# Nanobody design against the bacterial regulatory protein RecX

Target, RecX: MARIMELGYLDDAEYTLRRARLLAERGYGDFSIESSLEGLGLPAQMIYDALMKIREEFAEENRIAMLMEKRDGTNRQKMIRFLAGRGFPFDKILNVMGGDD

Starting nanobody, numbered sequentially along the chain: QVQLQESGGGLVQAGGSLRLSCTYSGQTSDILLLGWFRQAPGKERETVATILVADGLTQYADAVKGRFTISRDNAKDTVYLEMNSLKPEDTAVYYCASIVFTPSGGVYYNWGQGTQVTVSS

Predicted structure:
Amino acid sequence: MARIMELGYLDDAEYTLRRARLLAERGYGDFSIESSLEGLGLPAQMIYDALMKIREEFAEENRIAMLMEKRDGTNRQKMIRFLAGRGFPFDKILNVMGGDD
Amino acid sequence: QVQLQESGGGLVQAGGSLRLSCTYSGQTSDILLLGWFRQAPGKERETVATILVADGLTQYADAVKGRFTISRDNAKDTVYLEMNSLKPEDTAVYYCASIVFTPSGGVYYNWGQGTQVTVSS
């Protein structure tokens, strides 16, 4: 359970952002980050705000590119499955992998 | 090449339901993803729902989560979009598409002709 009662909602907002940033740095997409934070019982608005800030700091496309460089030479179908399992949206995966706009 | 044919569009009142169907044929063994897309007047085409052919993993646009369901019948080469709790803002032409990688590594979409969904208030 979040520790809202001890320090109020601003402390929970800082916790939410810090947790989201850690997961993004570990190479998770926003679907997985959202699911993890929801599992902790954090308020939906705090999660939304945190994800918006994290996208500005480390866009999902950049996280995808980082993971692809580490797995150079991987079959495209396996790469899509891997990235989707990390919580990235298919449209962003395809845009980074295919280079199409 | 993949050919796609949508059906099931129509006029429905807000709060109502529709099921769209899309049959696909041709060189279907190379299909990576199947999806439903929509385009409202004056807006860009947007993703509604996608399904990964290999294992059935689905993703949805935020605007339709909890209301729409994509599914696939492998035996009939058909992908469905079950639309519930429809709102006027869901009014659009709905397109089915298949997504493949080209041999050169690019991404290629095969599009159906579209089916109109109109939700009246």

All structures and binding outcomes here come from computation, and none has been measured.

## The CDR2 side of the interface

Problem: In round 1, what follows from changing the binder's CDR2 residue Gln59 to Phe?

Solution: The predicted loss is large, and the starting design remains the reference. Gln59 hydrogen-bonds to the backbone of target Phe88 and Phe90 and rests against Pro89 and Phe90. The variant cannot be placed reliably on the target, probably in part because a phenyl ring cannot supply those bonds.

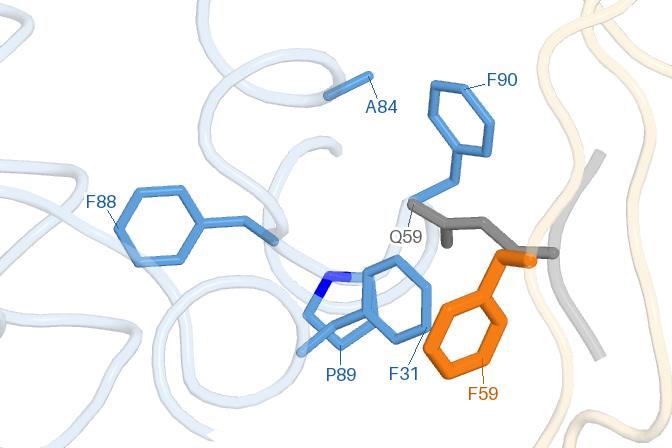
Gln59 to Phe near target Phe88, Pro89 and Phe90, with the old side chain gray, the new one orange and target residues blue. Dashes in these pictures mark polar contacts in a single prediction; the text goes by what most predictions agree on, which may be fewer bonds.

Problem: How does round 2 fare, with Leu52 to Met and Leu57 to Thr in CDR2?

Solution: The pair underperforms in silico and is dropped. Binder Leu52 only grazes target Ile80, Arg81 and Phe90, whereas Met settles against the last two. Meanwhile, the shorter Thr57 gives up most of leucine's contact with Phe90. That may outweigh methionine's added reach, but the effects are not separated.

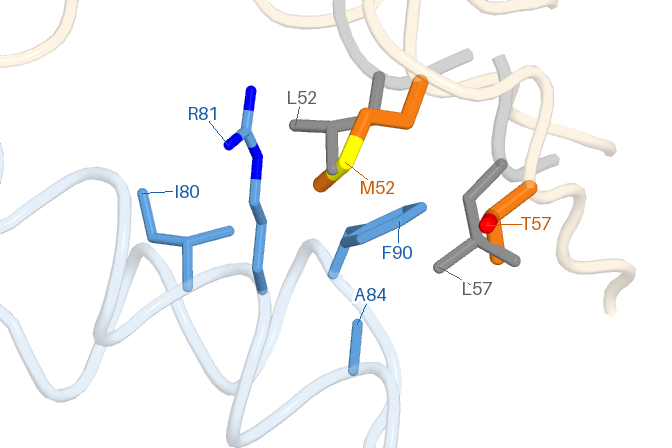
Leu52 to Met and Leu57 to Thr beside target Ile80, Arg81 and Phe90.

Problem: What does round 3 bring, with Leu33 to Asn in CDR1 and Thr50 to Val in CDR2?

Solution: Binding is predicted to weaken sharply, so the reference stands. Binder Leu33 lies against target Phe90 and Leu94, and Thr50 also meets Phe90. No dependable complex emerges for the variant. A polar amide seems ill suited to this oily patch, though Val50 may share responsibility.

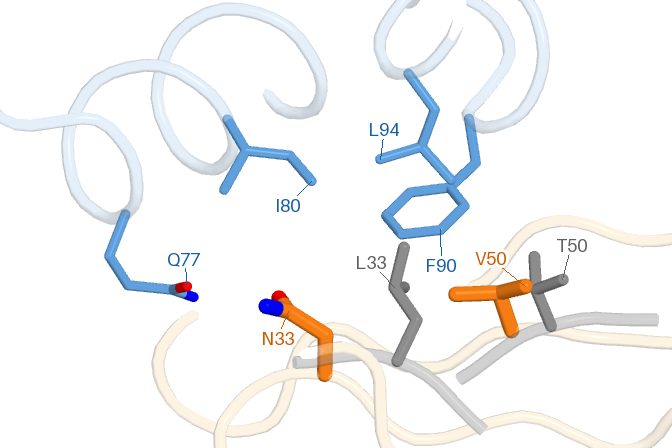
Leu33 to Asn and Thr50 to Val near target Phe90 and Leu94.

Problem: Round 4 combines Leu33 to Ile, Gln59 to Val and, in CDR3, Gly106 to Asp. What happens?

Solution: The modelled interaction gets much weaker, and all three are discarded. The variant's position is too uncertain to read contacts from. Valine cannot reproduce Gln59's hydrogen bonds, isoleucine reshapes the side chain facing target Phe90 and Leu94, and aspartate adds charge where glycine brushes target Gly98. Any of these could contribute.

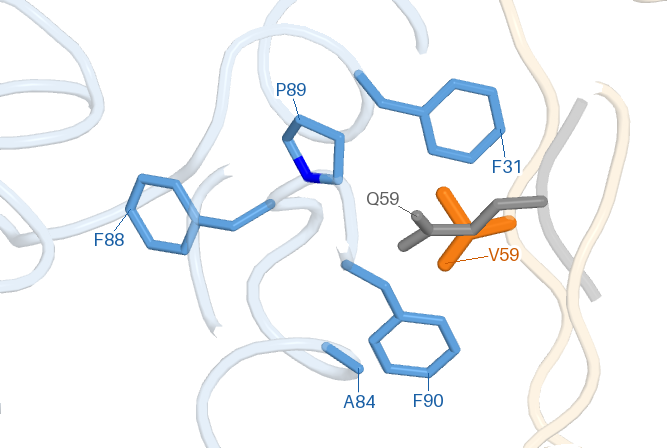
Gln59 to Val beside target Phe88, Pro89 and Phe90.

Problem: What is the effect of Thr50 to His alone, in round 5?

Solution: This change is expected to enhance affinity, and it becomes the reference. Like threonine, His50 touches target Phe90, but its flat ring may fit the aromatic surface better. Elsewhere, the binder's framework residue Thr47 now contacts and hydrogen-bonds to target Asp91, and binder Val107 reaches target Gly98, so part of the benefit may be indirect.

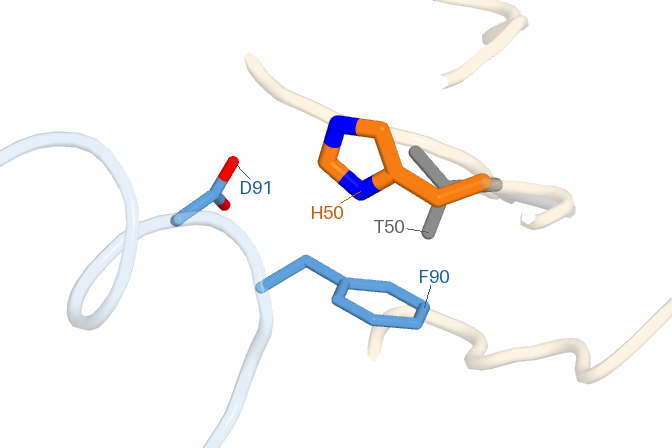
Thr50 to His next to target Phe90 and Asp91.

## The central surface and CDR3

Problem: Round 6 pairs Leu57 to Thr with Gly105 to Tyr in CDR3. What results?

Solution: Predicted affinity is about level, and neither change is kept. Binder Thr57 maintains contact with target Phe90 here. Tyr105 finds no lasting partner, and glycine's backbone hydrogen bond to target Arg76 disappears. Binder Leu52 gains target Ile80 as Phe101 loses it, and Val107 gains target Met97, so these exchanges may cancel.

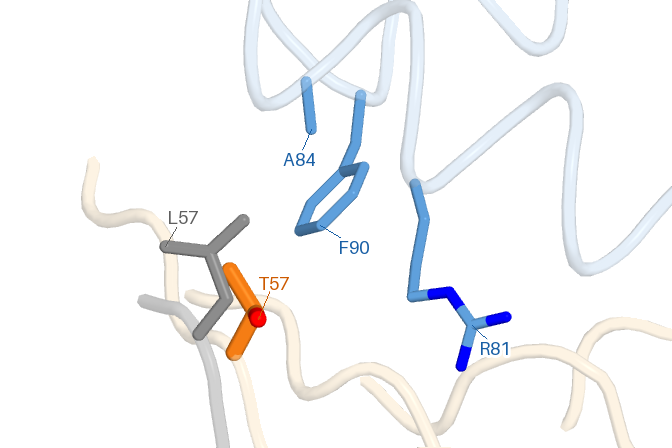
Leu57 to Thr near target Arg81, Ala84 and Phe90.

Problem: How do Leu33 to Ser and, in CDR3, Ile99 to Thr perform in round 7?

Solution: They bring a large predicted loss and are set aside. Binder Ser33 loses target Phe90 and hardly reaches Leu94, while Thr99 still meets Leu94. Although binder Leu52 gains Phe90, binder Asp62 now sits near the like-charged target Glu34. Smaller, polar side chains probably cover the hydrophobic patch poorly.

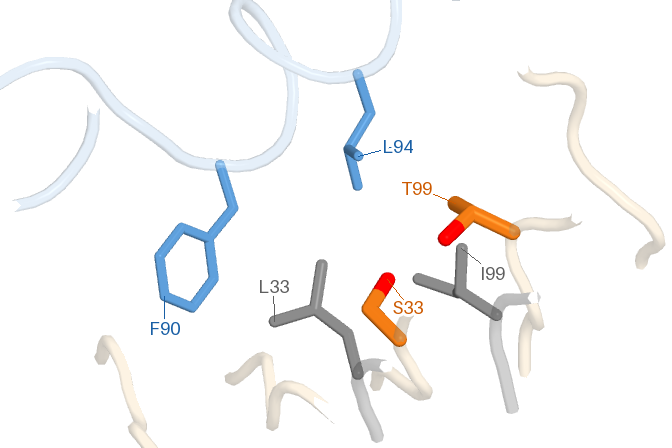
Leu33 to Ser and Ile99 to Thr facing target Phe90 and Leu94.

Problem: What comes of Gln59 to Tyr with CDR3's Phe101 to Gln in round 8?

Solution: The changes are expected to reduce affinity, leaving the reference in place. The binder docks differently. Tyr59 lies against target Phe31, Gly87, Phe88 and Pro89, without glutamine's backbone hydrogen bonds or its Phe90 contact. Gln101 meets only target Gln77, whereas phenylalanine covers Arg76, Ile80 and Met97. Losing either anchor could explain the result.

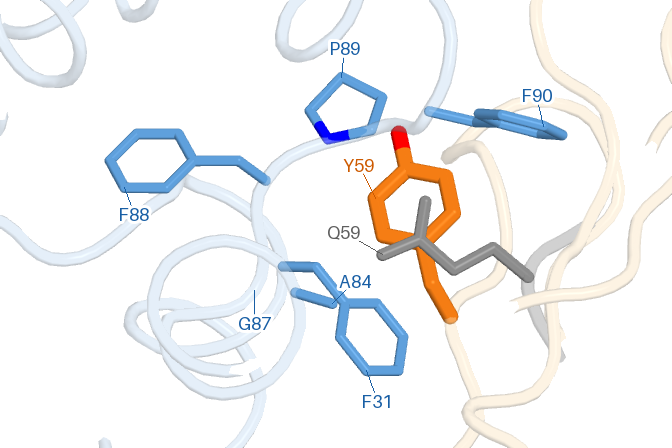
Gln59 to Tyr among target Phe31, Gly87, Phe88, Pro89 and Phe90.

Problem: Where does round 9 lead, with Leu52 to Phe, Leu57 to Ala and Ile99 to Val?

Solution: The modelled interaction gets weaker, and the reference holds. As the binder shifts, Phe52 trades target Arg81 for Ala84 and Phe90, Ala57 loses Phe90, and Val99 moves from Leu94 to Phe90. Binder Leu33 also leaves Leu94, and Leu32 exchanges target Gln77 and Ile80 for Phe90. New contacts, including a salt bridge from binder Lys65 to target Glu34, apparently fail to compensate.

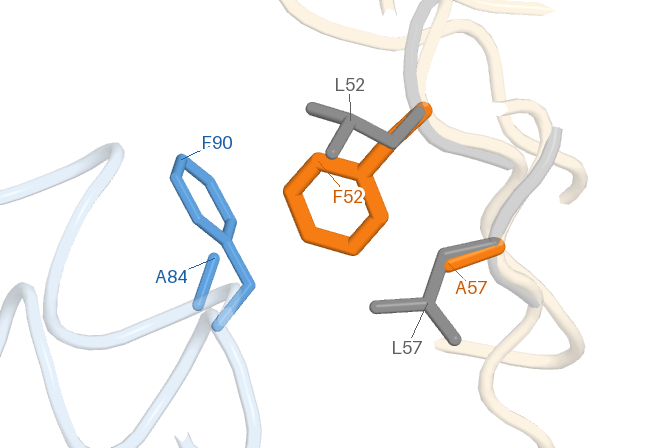
Leu52 to Phe and Leu57 to Ala near target Ala84 and Phe90, with the earlier binder superimposed.

Problem: In round 10, what does Ile99 to Leu do on its own?

Solution: It is predicted to weaken binding greatly and is not retained. Both isomers touch target Leu94, but binder Val107 now loses target Leu94 and Gly98, while Leu57 picks up target Ala84. Isoleucine's particular shape may help seat CDR3, which would make hydrophobicity alone insufficient here.

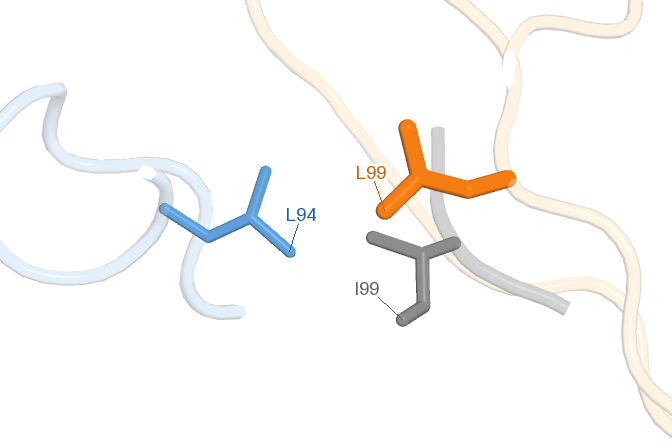
Ile99 to Leu beside target Leu94.

Problem: How does round 11 turn out, with Phe101 to Trp and Gly105 to Arg?

Solution: The pair outperforms the reference in silico and replaces it. Binder Trp101 keeps target Arg76 and Met97 but loses Ile80. Arg105 exchanges glycine's backbone bond to Arg76 for a salt bridge with target Asp100. Binder Val107 adds contact with target Met97 and a hydrogen bond between its backbone and that of Gly98. The broader ring and the charge pairing are both plausible contributors.

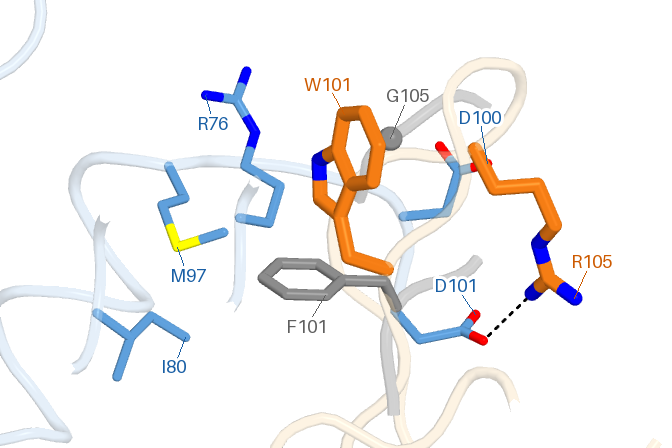
Phe101 to Trp and Gly105 to Arg near target Arg76, Ile80, Met97 and Asp100.

## The rim of the interface

Problem: What does CDR2's Ala54 to Ser do in round 12?

Solution: Predicted binding hardly moves, so alanine stays. The serine hydroxyl turns a simple contact with target Gln77 into a hydrogen bond, while binder Val107 loses its backbone bond to target Gly98. The two may offset each other, and a new polar bond must also compete with water.

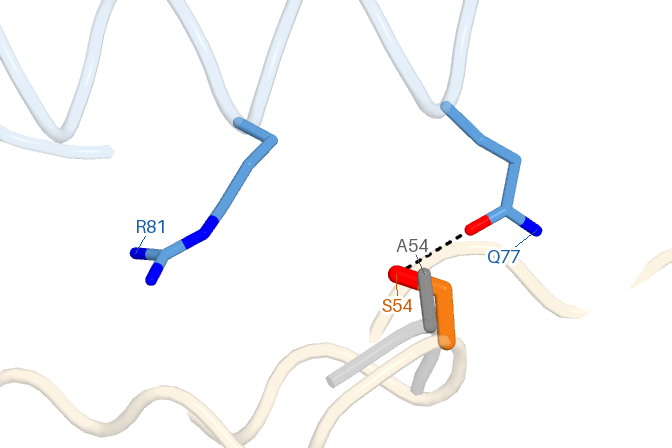
Ala54 to Ser beside target Gln77 and Arg81.

Problem: Round 13 makes Gly56 to Asp in CDR2 and Tyr108 to His in CDR3. What is the outcome?

Solution: Expected affinity is essentially unchanged, as is the reference. Binder position 56 has no stable contact in either form, and both rings at 108 merely skim target Asp100. Such peripheral positions probably leave room for substitution.

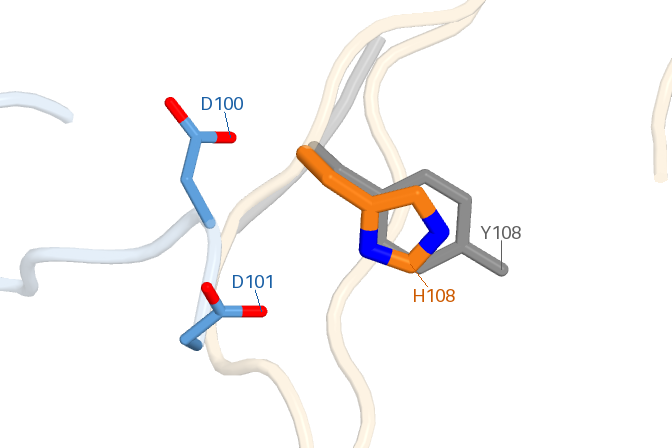
Tyr108 to His near target Asp100 and Asp101.

## CDR1 and its neighbours

Problem: What happens in round 14, with Ile31 to Met in CDR1, Ala54 to Ser, and Val100 to Ser in CDR3?

Solution: There is a predicted gain, and all three enter the reference. Binder Met31, like isoleucine, only brushes target Gln77. Ser54 loses alanine's Gln77 contact, and binder position 100 has no steady partner before or after. Binder Leu52 does gain target Phe90, but the contacts do not clearly explain the improvement. Ser54 alone makes little difference in round 12.

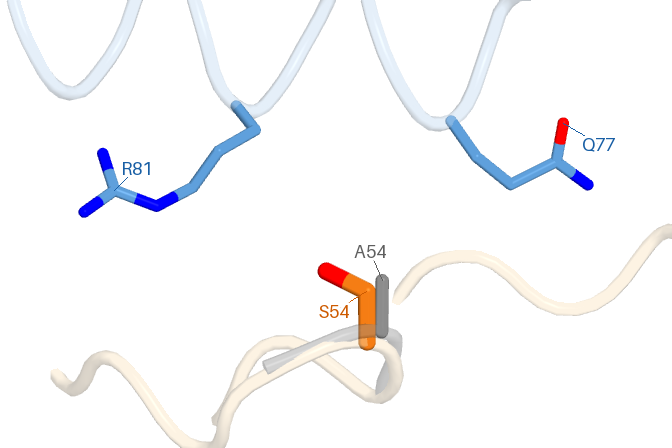
Ala54 to Ser near target Gln77 and Arg81.

Problem: How do Asp30 to Glu, Leu33 to Tyr and Ile99 to Leu fare in round 15?

Solution: The variant underperforms badly in silico and is dropped, with no trustworthy binding arrangement. Binder Asp30 has no regular contact to lose, but Leu33 nestles among target Ile80, Phe90 and Leu94, where tyrosine may be too bulky. Leu99, against Leu94, is already costly alone in round 10, so tyrosine's share is unknown.

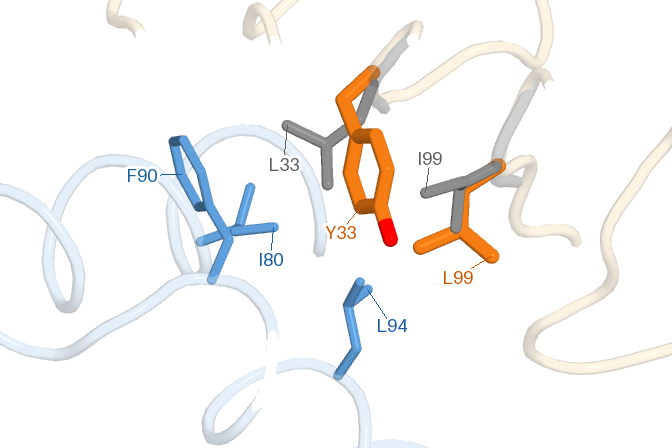
Leu33 to Tyr and Ile99 to Leu, overlaid on the earlier complex near target Ile80, Phe90 and Leu94.

Problem: What follows from Asp30 to Pro and Leu32 to Gly in round 16?

Solution: These changes are expected to reduce affinity greatly, and neither is kept. Binder Pro30 makes a backbone hydrogen bond to target Gln77, but Gly32 loses leucine's contacts with Arg76 and Gln77. Target Ile80 gains binder Met31 and loses Leu33. Removing a side chain while altering backbone flexibility probably unsettles CDR1.

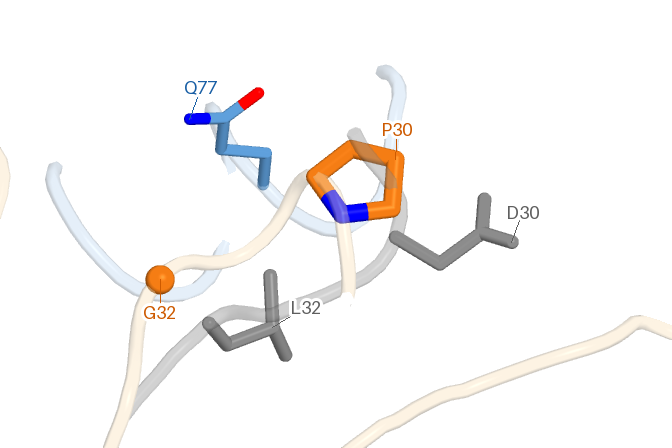
Leu32 to Gly and Asp30 to Pro near target Gln77, with the earlier binder superimposed.

## What RecX wants from a binder

The best design is the reference from round 14, with a large predicted gain over the start and a confidently modelled interface. It carries Ile31 to Met, Thr50 to His, Ala54 to Ser, Val100 to Ser, Phe101 to Trp and Gly105 to Arg.

Final nanobody: QVQLQESGGGLVQAGGSLRLSCTYSGQTSDMLLLGWFRQAPGKERETVAHILVSDGLTQYADAVKGRFTISRDNAKDTVYLEMNSLKPEDTAVYYCASISWTPSRGVYYNWGQGTQVTVSS

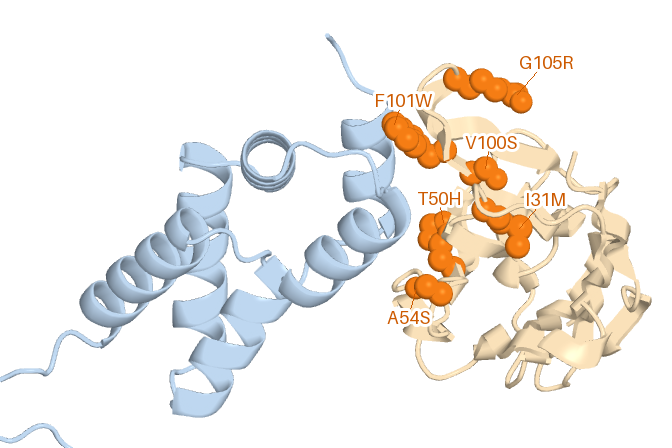
The whole final complex, with the target pale blue, the binder pale orange and side chains that differ from the start as orange spheres.

The predictions favor closely fitting, largely nonpolar cover for target Ile80, Phe90 and Leu94. Binder Leu33 touches all three, His50, Leu52 and Leu57 surround Phe90, and Ile99 and Val107 meet Leu94. Alongside, binder Leu32 rests against target Arg76 and Gln77, and a large aromatic residue at 101 spans target Arg76 and Met97.

They also favor well-placed polar partners: binder Gln59 for the backbone of target Phe88 and Phe90, Thr47 for target Asp91, and Asp55 for target Arg81. A positive residue at binder position 105 may help by reaching target Asp100, though it is never tested alone.

The models argue most directly against Phe at binder position 59 and Leu at 99. Every variant replacing Leu33 or removing Leu32's side chain also fares much worse, always alongside other changes. Binder positions 54, 56 and 108 appear more tolerant, with little predicted effect on affinity from the substitutions tried there.